# Swapping side chains in a nanobody against a DUF5018 protein

Target, a DUF5018 domain-containing protein from Bacteroidota: MKRYIPLFGFLLLAFSSCLKSGLDENLPKFKDAQITDVFMEYRFEDPNSTSGGSPVVRVVTLNLTNKQFLKIEDHPGASTDSVVFDVTVPPASGSFTEAERAKVSTTNLVFMSNISTAATMSAVGSAPRPGAPGDFTQPQQYLVTAADGSTRTWTIRIANFIK

Starting binder, a 124-residue nanobody: EVQLVESGGGVVQPGGSLRLSCAASGFTFGIYLMEWVRQAPGKGPEWVSSIFSSGNVTLYADSVKGRFTISRDNSKNTLYLQMNSLRPEDTALYYCARGKLPGSSNEKYKRDYSSQGTLVTVSS

This is the structural model for those sequences.
């Protein structure tokens, strides 16, 4: 009889601080350098709203589906680990007008991720900095650095962009 | 009742070509990652290639890069492997496999269904 064990994704926060006094320095270092989840947004300045004299920046959450996390361990000969997914732009609504929605493309998206506890992530080459708008028309690479200094390179790729 | 039925195996000389097909039924083919796996006599399974649901993203083992091309036709529910410049070490039982849809972002990759296989023999 097969058992179904639900597996939940969880948000892992990157911590920049080292453990402080009161902890045993011989505790095993974290080796994990994983991307555990991915997110994308479109951001725009709303021309019809201001706050403190500056246009309001609006955030549109994009729907990421069919996420595949393909690791080198299961795909020997791949040059990096990969996350591949479909991106769907939601319908226009409110300040996200049809005219604004028409501007959304793979060239102007914001990427964010959850990564392993105590790890950090940096862009490789010309990849857009996490949390800043950039071009994802081509695959982009990010270096995840575990707490013990070990690294894994991850390729982020949009398989389908759906408007 | 998921079914994966492959065909196109045979005997070919080194440097030759073969095209494998895998006909899928019993599931929504177009939403799944599909793969080719091979197993040489007396050896364990070896991943060959993967193709994502839309067909736009492909991955290859180093041993086949530049020689093999994976493709799919979602309107025909069919997966393909074009094998060129075949070598004796490519001799194996080739089967197609369906990747499990992810349940969470941390879920380990898994193949949940596979075909029985078609034999490819490369010999002079």
């Amino acid at each position: 009889m097969k058992r179904y064990i639900p597996l939940f994704g969880f948000l892992l926060l990157a911590f920049s601080s080292c453990l402080k006094s009161g902890l045993d320095e011989n505790l095993p270092k974290f080796k994990d350098a994983q991307i555990t989840d991915v997110f994308m947004e479109y951001r725009f300045e709303d021309p019809n709203s201001t706050s403190g004299g500056s246009p309001v920046v609006r955030v549109v959450t994009l729907n990421l589906t069919n996420k595949q996390f393909l690791k080198i361990e299961d795909h020997p000969g791949a040059s990096t680990d990969s996350v591949v997914f479909d991106v769907t732009v939601p319908p226009a609504s409110g300040s996200f007008t049809e005219a604004e929605r028409a501007k959304v493309s793979t060239t102007n998206l914001v990427f964010m991720s959850n990564i392993s506890t105590a790890a950090t992530m940096s862009a490789v080459g010309s990849a857009p900095r996490p949390g800043a708008p950039g071009d994802f028309t081509q695959p982009q690479q990010y270096l995840v650095t575990a707490a013990d200094g070990s690294t894994r390179t991850w390729t982020i790729r949009i398989a389908n962009f759906i408007k | 009742e998921v079914q994966l039925v492959e065909s196109g195996g045979g005997v070919v000389q080194p440097g030759g070509s073969l095209r494998l097909s895998c006909a899928a039924s019993g599931f929504t083919f177009g939403i799944y990652l599909m793969e080719w796996v091979r197993q040489a006599p007396g050896k364990g399974p070896e991943w060959v290639s993967s193709i994502f649901s839309s067909g736009n993203v492909t991955l290859y083992a180093d041993s086949v890069k530049g020689r093999f091309t994976i493709s799919r036709d979602n309107s025909k529910n069919t997966l393909y492997l074009q094998m060129n410049s075949l070598r004796p070490e490519d001799t194996a039982l080739y089967y197609c496999a369906r990747g499990k849809l992810p349940g969470s972002s941390n879920e380990k990759y898994k193949r949940d269904y596979s075909s029985q296989g078609t034999l490819v023999t490369v010999s002079s």

The site spans target strands carrying Thr36, Gln68, Phe69, Leu70, Val84 and Asn160, loops carrying His75 and Ala159, and a helix carrying Asp74. From here on, target residues are marked as such, and all others belong to the binder. Numbering runs sequentially along each chain, without an antibody scheme. All structures and binding outcomes are computed, not measured.

## Candidate 1

Problem: How do leucine in place of Glu35 and threonine in place of Ser105 affect recognition of the target?

Solution: Predicted recognition suffers greatly. Originally, Glu35 hydrogen-bonds to target His75, while Ser105 bonds to the backbone of target Thr36 and rests against target Phe69. The candidate has no reliable pose. Leucine cannot hydrogen-bond through its side chain, a plausible cost, but either swap could be responsible.

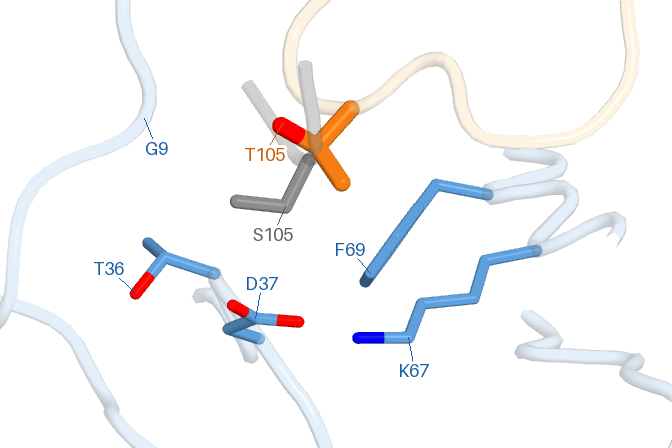
Threonine (orange) in place of Ser105 (gray), laid onto the earlier pose, with target Thr36 and Phe69 in blue. Only one of the repeated predictions is pictured each time, with dashes for its possible hydrogen bonds; some don't hold up in repeat predictions, and the text doesn't count them.

## Candidate 2

Problem: Only improvements are kept. Does arginine in place of Ser50, with threonine in place of Ser54, qualify?

Solution: It doesn't; predicted binding falls sharply. Ser50 only grazes target His75, and Ser54 target Asn160. Larger side chains may crowd these spots, but there is no dependable pose to confirm it.

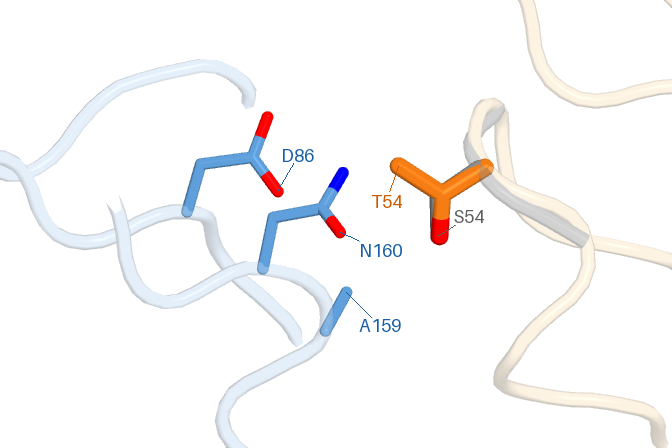
Threonine in place of Ser54, on the earlier pose, with target Asp86, Ala159 and Asn160.

## Candidate 3

Problem: Do methionine in place of Phe52 and valine in place of Ser53 make the binder less effective?

Solution: Yes, it is predicted to be less effective. Phe52 packs against target Gln68 and Val84, and Ser53 brushes target Asn66. The candidate's placement is uncertain, so the contacts cannot show which swap hurts.

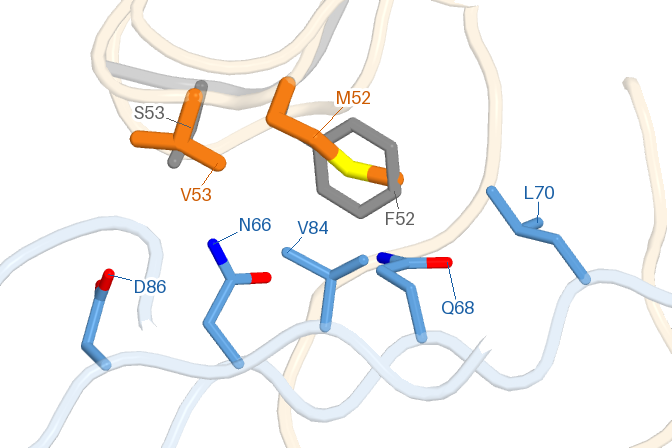
Methionine and valine in place of Phe52 and Ser53, on the earlier pose, with target Asn66, Gln68 and Val84.

## Candidate 4

Problem: Good or bad for binding: histidines in place of Gly103 and Tyr109?

Solution: Bad, by prediction. Gly103 has no lasting contact, whereas Tyr109 lies against target Asp74 and His75. A smaller ring may cover that patch less well, though the swaps come together and the new pose is unreliable.

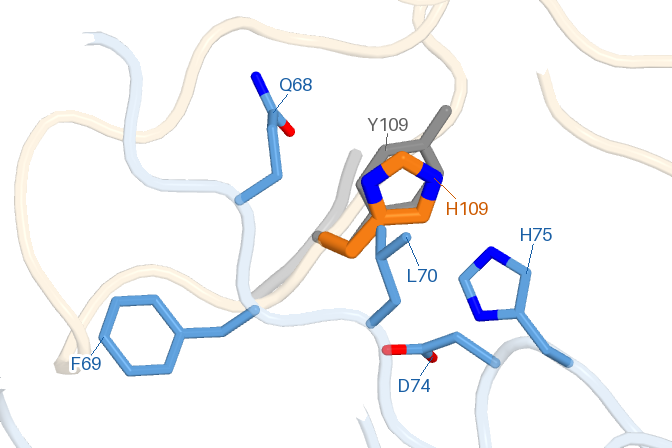
Histidine in place of Tyr109, with target Leu70, Asp74 and His75.

## Candidate 5

Problem: Do isoleucines in place of Lys100 and Leu101 improve or worsen binding?

Solution: They worsen predicted binding. Neither original residue touches the target consistently, and the candidate cannot be placed with confidence, so contacts leave the loss unexplained.

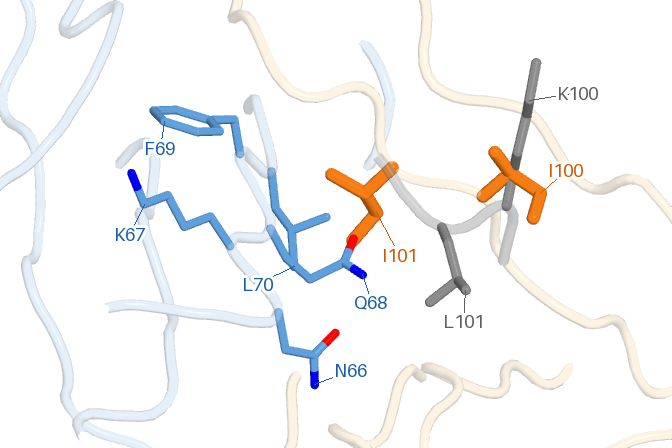
Isoleucines in place of Lys100 and Leu101, on the earlier pose, with target Asn66 through Leu70.

## Candidate 6

Problem: What happens to recognition with glutamine in place of Leu33 and leucine in place of Phe52?

Solution: Predicted recognition looks essentially the same. Leu52 keeps the packing against target Gln68 and Val84, suggesting that a ring is dispensable. Gln33 gives up packing against target Gln68 and Leu70 and merely skims target His75. A new hydrogen bond from Ser105 to the backbone of target Ile35 may compensate.

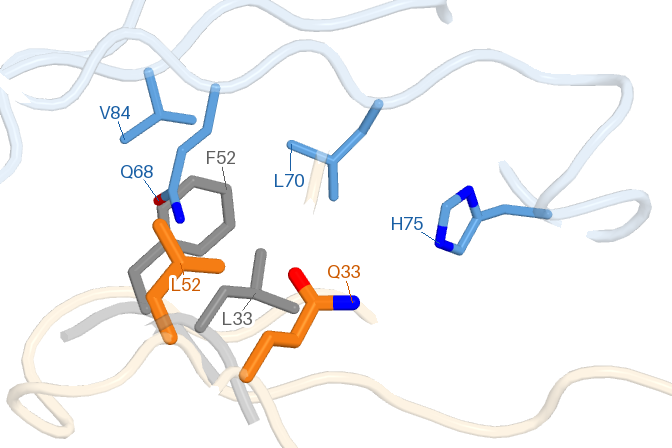
Glutamine and leucine in place of Leu33 and Phe52, with target Gln68, Leu70, His75 and Val84.

## Candidate 7

Problem: Does arginine in place of Ser53 qualify as an improvement?

Solution: It doesn't; predicted binding is flat. Serine grazes target Asn66, and arginine only grazes target Asn66 and Gln68. Ser105 again gains a bond to the backbone of target Ile35, without evident benefit. The starting binder remains the best design so far.

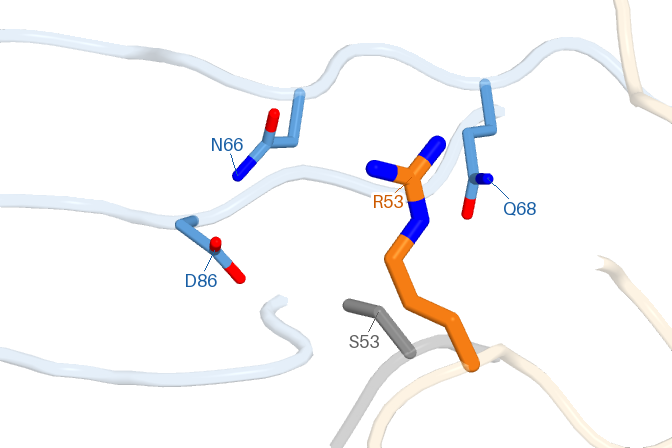
Arginine in place of Ser53, with target Asn66, Gln68 and Asp86.

## Candidate 8

Problem: Does lysine in place of Ser104 render the binder less effective?

Solution: No, it is predicted to be more effective. Serine has no stable contact, while the longer lysine just reaches target Phe69. So light a touch hardly explains the gain. Lys104 joins the best design so far.

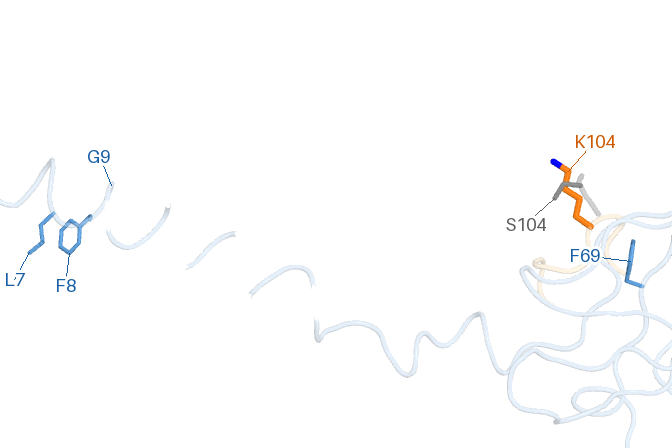
Lysine in place of Ser104, with target Phe8 and Phe69.

## Candidate 9

Problem: Good or bad for binding: histidine in place of Glu35 and valine in place of Ser54?

Solution: Very bad, by prediction. No trustworthy pose emerges. Beforehand, Ser54 has no steady partner, but Glu35 hydrogen-bonds to target His75. Together with candidate 1, this suggests that a carboxylate suits that histidine, although neither candidate isolates the swap.

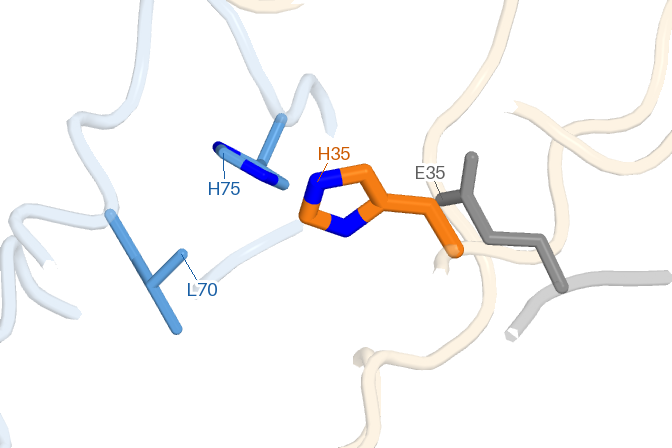
Histidine in place of Glu35, with target Leu70 and His75.

## Candidate 10

Problem: Do valine in place of Asn56 and asparagine in place of Tyr109 improve or worsen binding?

Solution: They greatly worsen predicted binding, leaving the pose uncertain. Valine cannot reproduce Asn56's hydrogen bond to the backbone of target Ala159, and asparagine lacks the broad ring that Tyr109 sets against target Asp74 and His75. Either loss could matter.

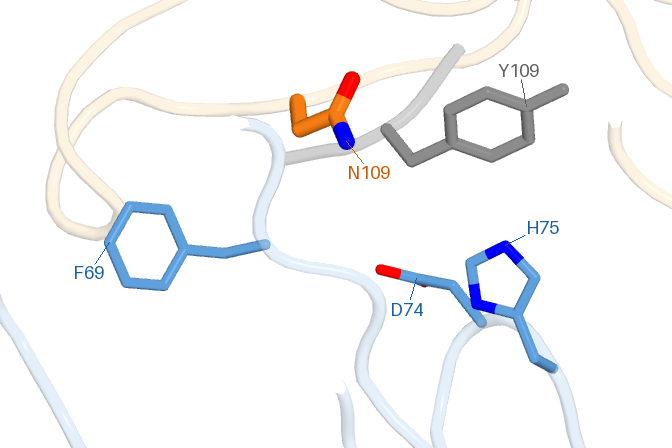
Asparagine in place of Tyr109, with target Phe69, Asp74 and His75.

## Candidate 11

Problem: How does recognition respond to valine in place of Asn56 and methionine in place of Pro102?

Solution: Predicted recognition suffers badly, and no convincing pose appears. The side chain bonding to target Ala159 is removed again. Pro102 shares a backbone hydrogen bond with target Phe69, and the more flexible methionine might loosen that arrangement.

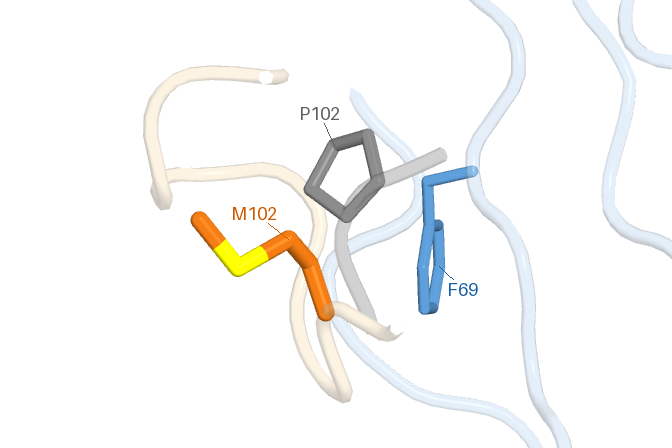
Methionine in place of Pro102, with target Phe69.

## Candidate 12

Problem: Does aspartate in place of Asn56, with alanine in place of Lys104, qualify for keeping?

Solution: It doesn't; predicted binding drops steeply, with no reliable pose. Aspartate resembles asparagine in shape but lacks its hydrogen-bond donor, which the backbone of target Ala159 may need. Alanine also removes the helpful lysine beside target Phe69, so the cause may be shared.

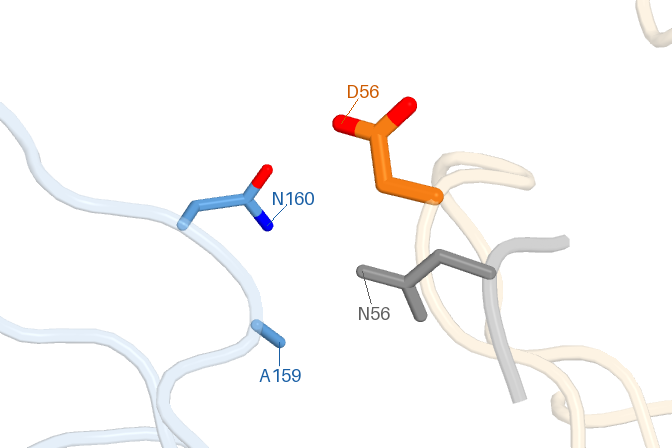
Aspartate in place of Asn56, with target Ala159 and Asn160.

## Candidate 13

Problem: Do proline in place of Lys100 and alanine in place of Ser105 make the binder less effective?

Solution: No, it is predicted to be far more effective. Lys100 has no consistent contact, whereas the backbone of Pro100 hydrogen-bonds to target Gln68. Ala105 keeps serine's packing against target Thr36 and Phe69 and its backbone bond to target Lys71, so the hydroxyl seems unnecessary.

Leu33 takes over from Leu101 against target Gln68 and Leu70, Phe52 gains packing against target Asn66, and Pro102 loses its bond to target Phe69. Proline may reshape the loop, but neither swap is tested alone. Both enter the best design so far.

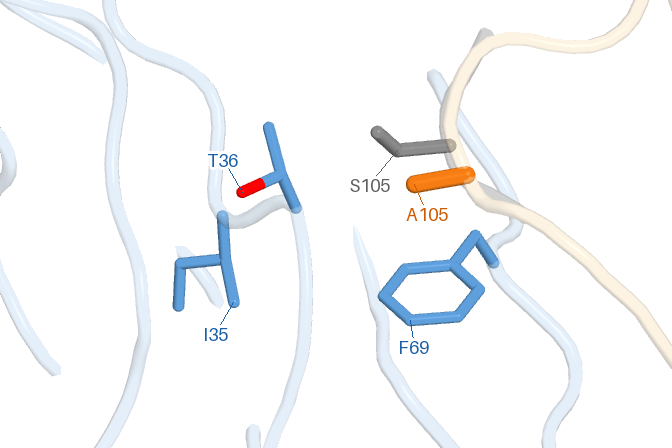
Alanine in place of Ser105, with target Ile35, Thr36 and Phe69.

## Candidate 14

Problem: Good or bad for binding: tryptophan in place of Phe52 and glutamine in place of Arg111?

Solution: Very bad, in the model. Trp52 retains contact with target Asn66, Gln68, Val84 and Ala159, but Gln111 loses arginine's hydrogen bond to the backbone of target Asp74. Trp47 also loses its packing against target Pro76, and Ser54 its bond to target Asn160. Extra bulk at 52 or shorter reach at 111 could be responsible.

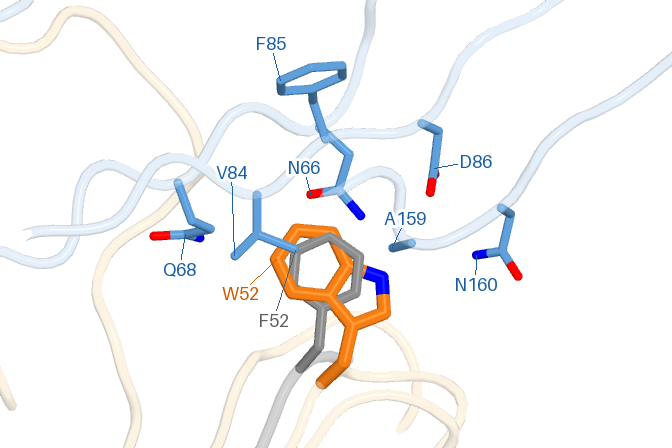
Tryptophan in place of Phe52, with target Asn66, Gln68, Val84 and Ala159.

## Candidate 15

Problem: Do arginine in place of Ser53 and aspartate in place of Asn106 improve or worsen binding?

Solution: They improve predicted binding. Ser53 by now hydrogen-bonds to target Asn66; arginine keeps that bond and adds packing there, which Phe52 gives up. Asp106 loses asparagine's faint contact with target Lys71. Since Arg53 is neutral in candidate 7, the gain may depend on the intervening swaps or on Asp106. Both new residues are kept.

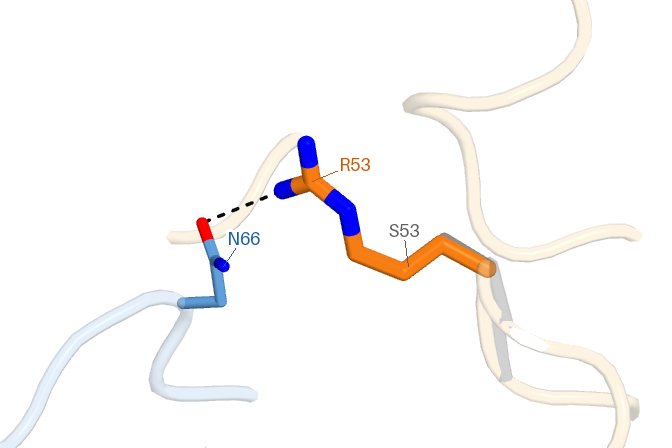
Arginine in place of Ser53, with target Asn66 and the old binder laid onto the new pose.

## Candidate 16

Problem: How does tryptophan in place of Tyr113 affect recognition?

Solution: Predicted recognition looks essentially unchanged. Neither ring makes lasting contact with the target, which probably explains the indifference. Tyr113 stays.

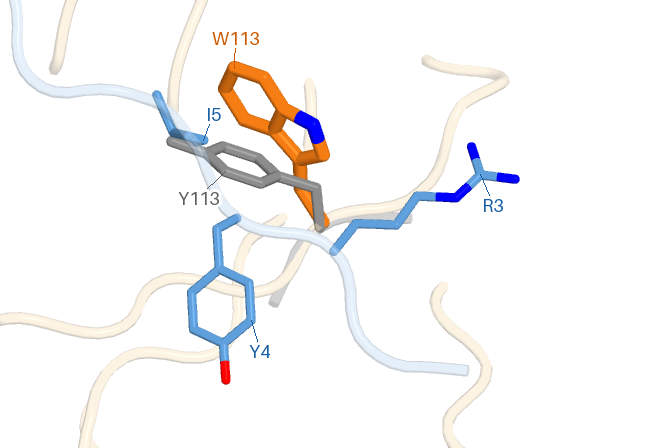
Tryptophan in place of Tyr113, with target Arg3, Tyr4 and Ile5.

## What this target wants from a binder

Candidate 15 is the best overall. It carries Arg53, Pro100, Lys104, Ala105 and Asp106, has a confidently modelled interface, and is predicted to bind far better than the start.

Final sequence: EVQLVESGGGVVQPGGSLRLSCAASGFTFGIYLMEWVRQAPGKGPEWVSSIFRSGNVTLYADSVKGRFTISRDNSKNTLYLQMNSLRPEDTALYYCARGPLPGKADEKYKRDYSSQGTLVTVSS

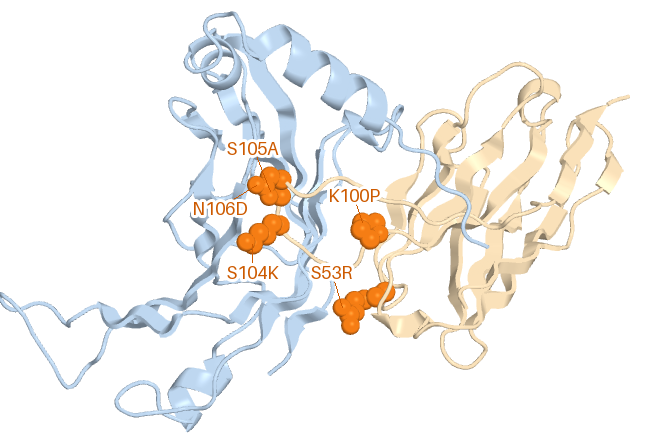
The final complex, with the target pale blue, the binder pale orange and the swapped side chains as orange spheres.

Around target Asp74 and His75, the predictions favor a carboxylate at 35, broad aromatics at 47 and 109, and arginine's long hydrogen-bonding reach at 111. Across target Gln68, Leu70 and Val84, they favor hydrophobic packing from Leu33, Phe52, Val57 and Leu59, although Gln33 with Leu52 is tolerated. Positions 47, 57 and 59 are untested.

Polar Ser54 and Asn56 suit target Asn160 and the neighbouring backbone, while Arg53 suits target Asn66. Along target Lys67 to Lys71, the binder's loop bonds through its backbone, and the predictions favor rigid Pro100 and Pro102, long Lys104 and small Ala105.

They disfavor candidates that replace Glu35, Ser54, Asn56 or Tyr109, or that enlarge Phe52 while shortening Arg111. These warnings all rest on paired swaps; only Lys104 shows a predicted benefit on its own.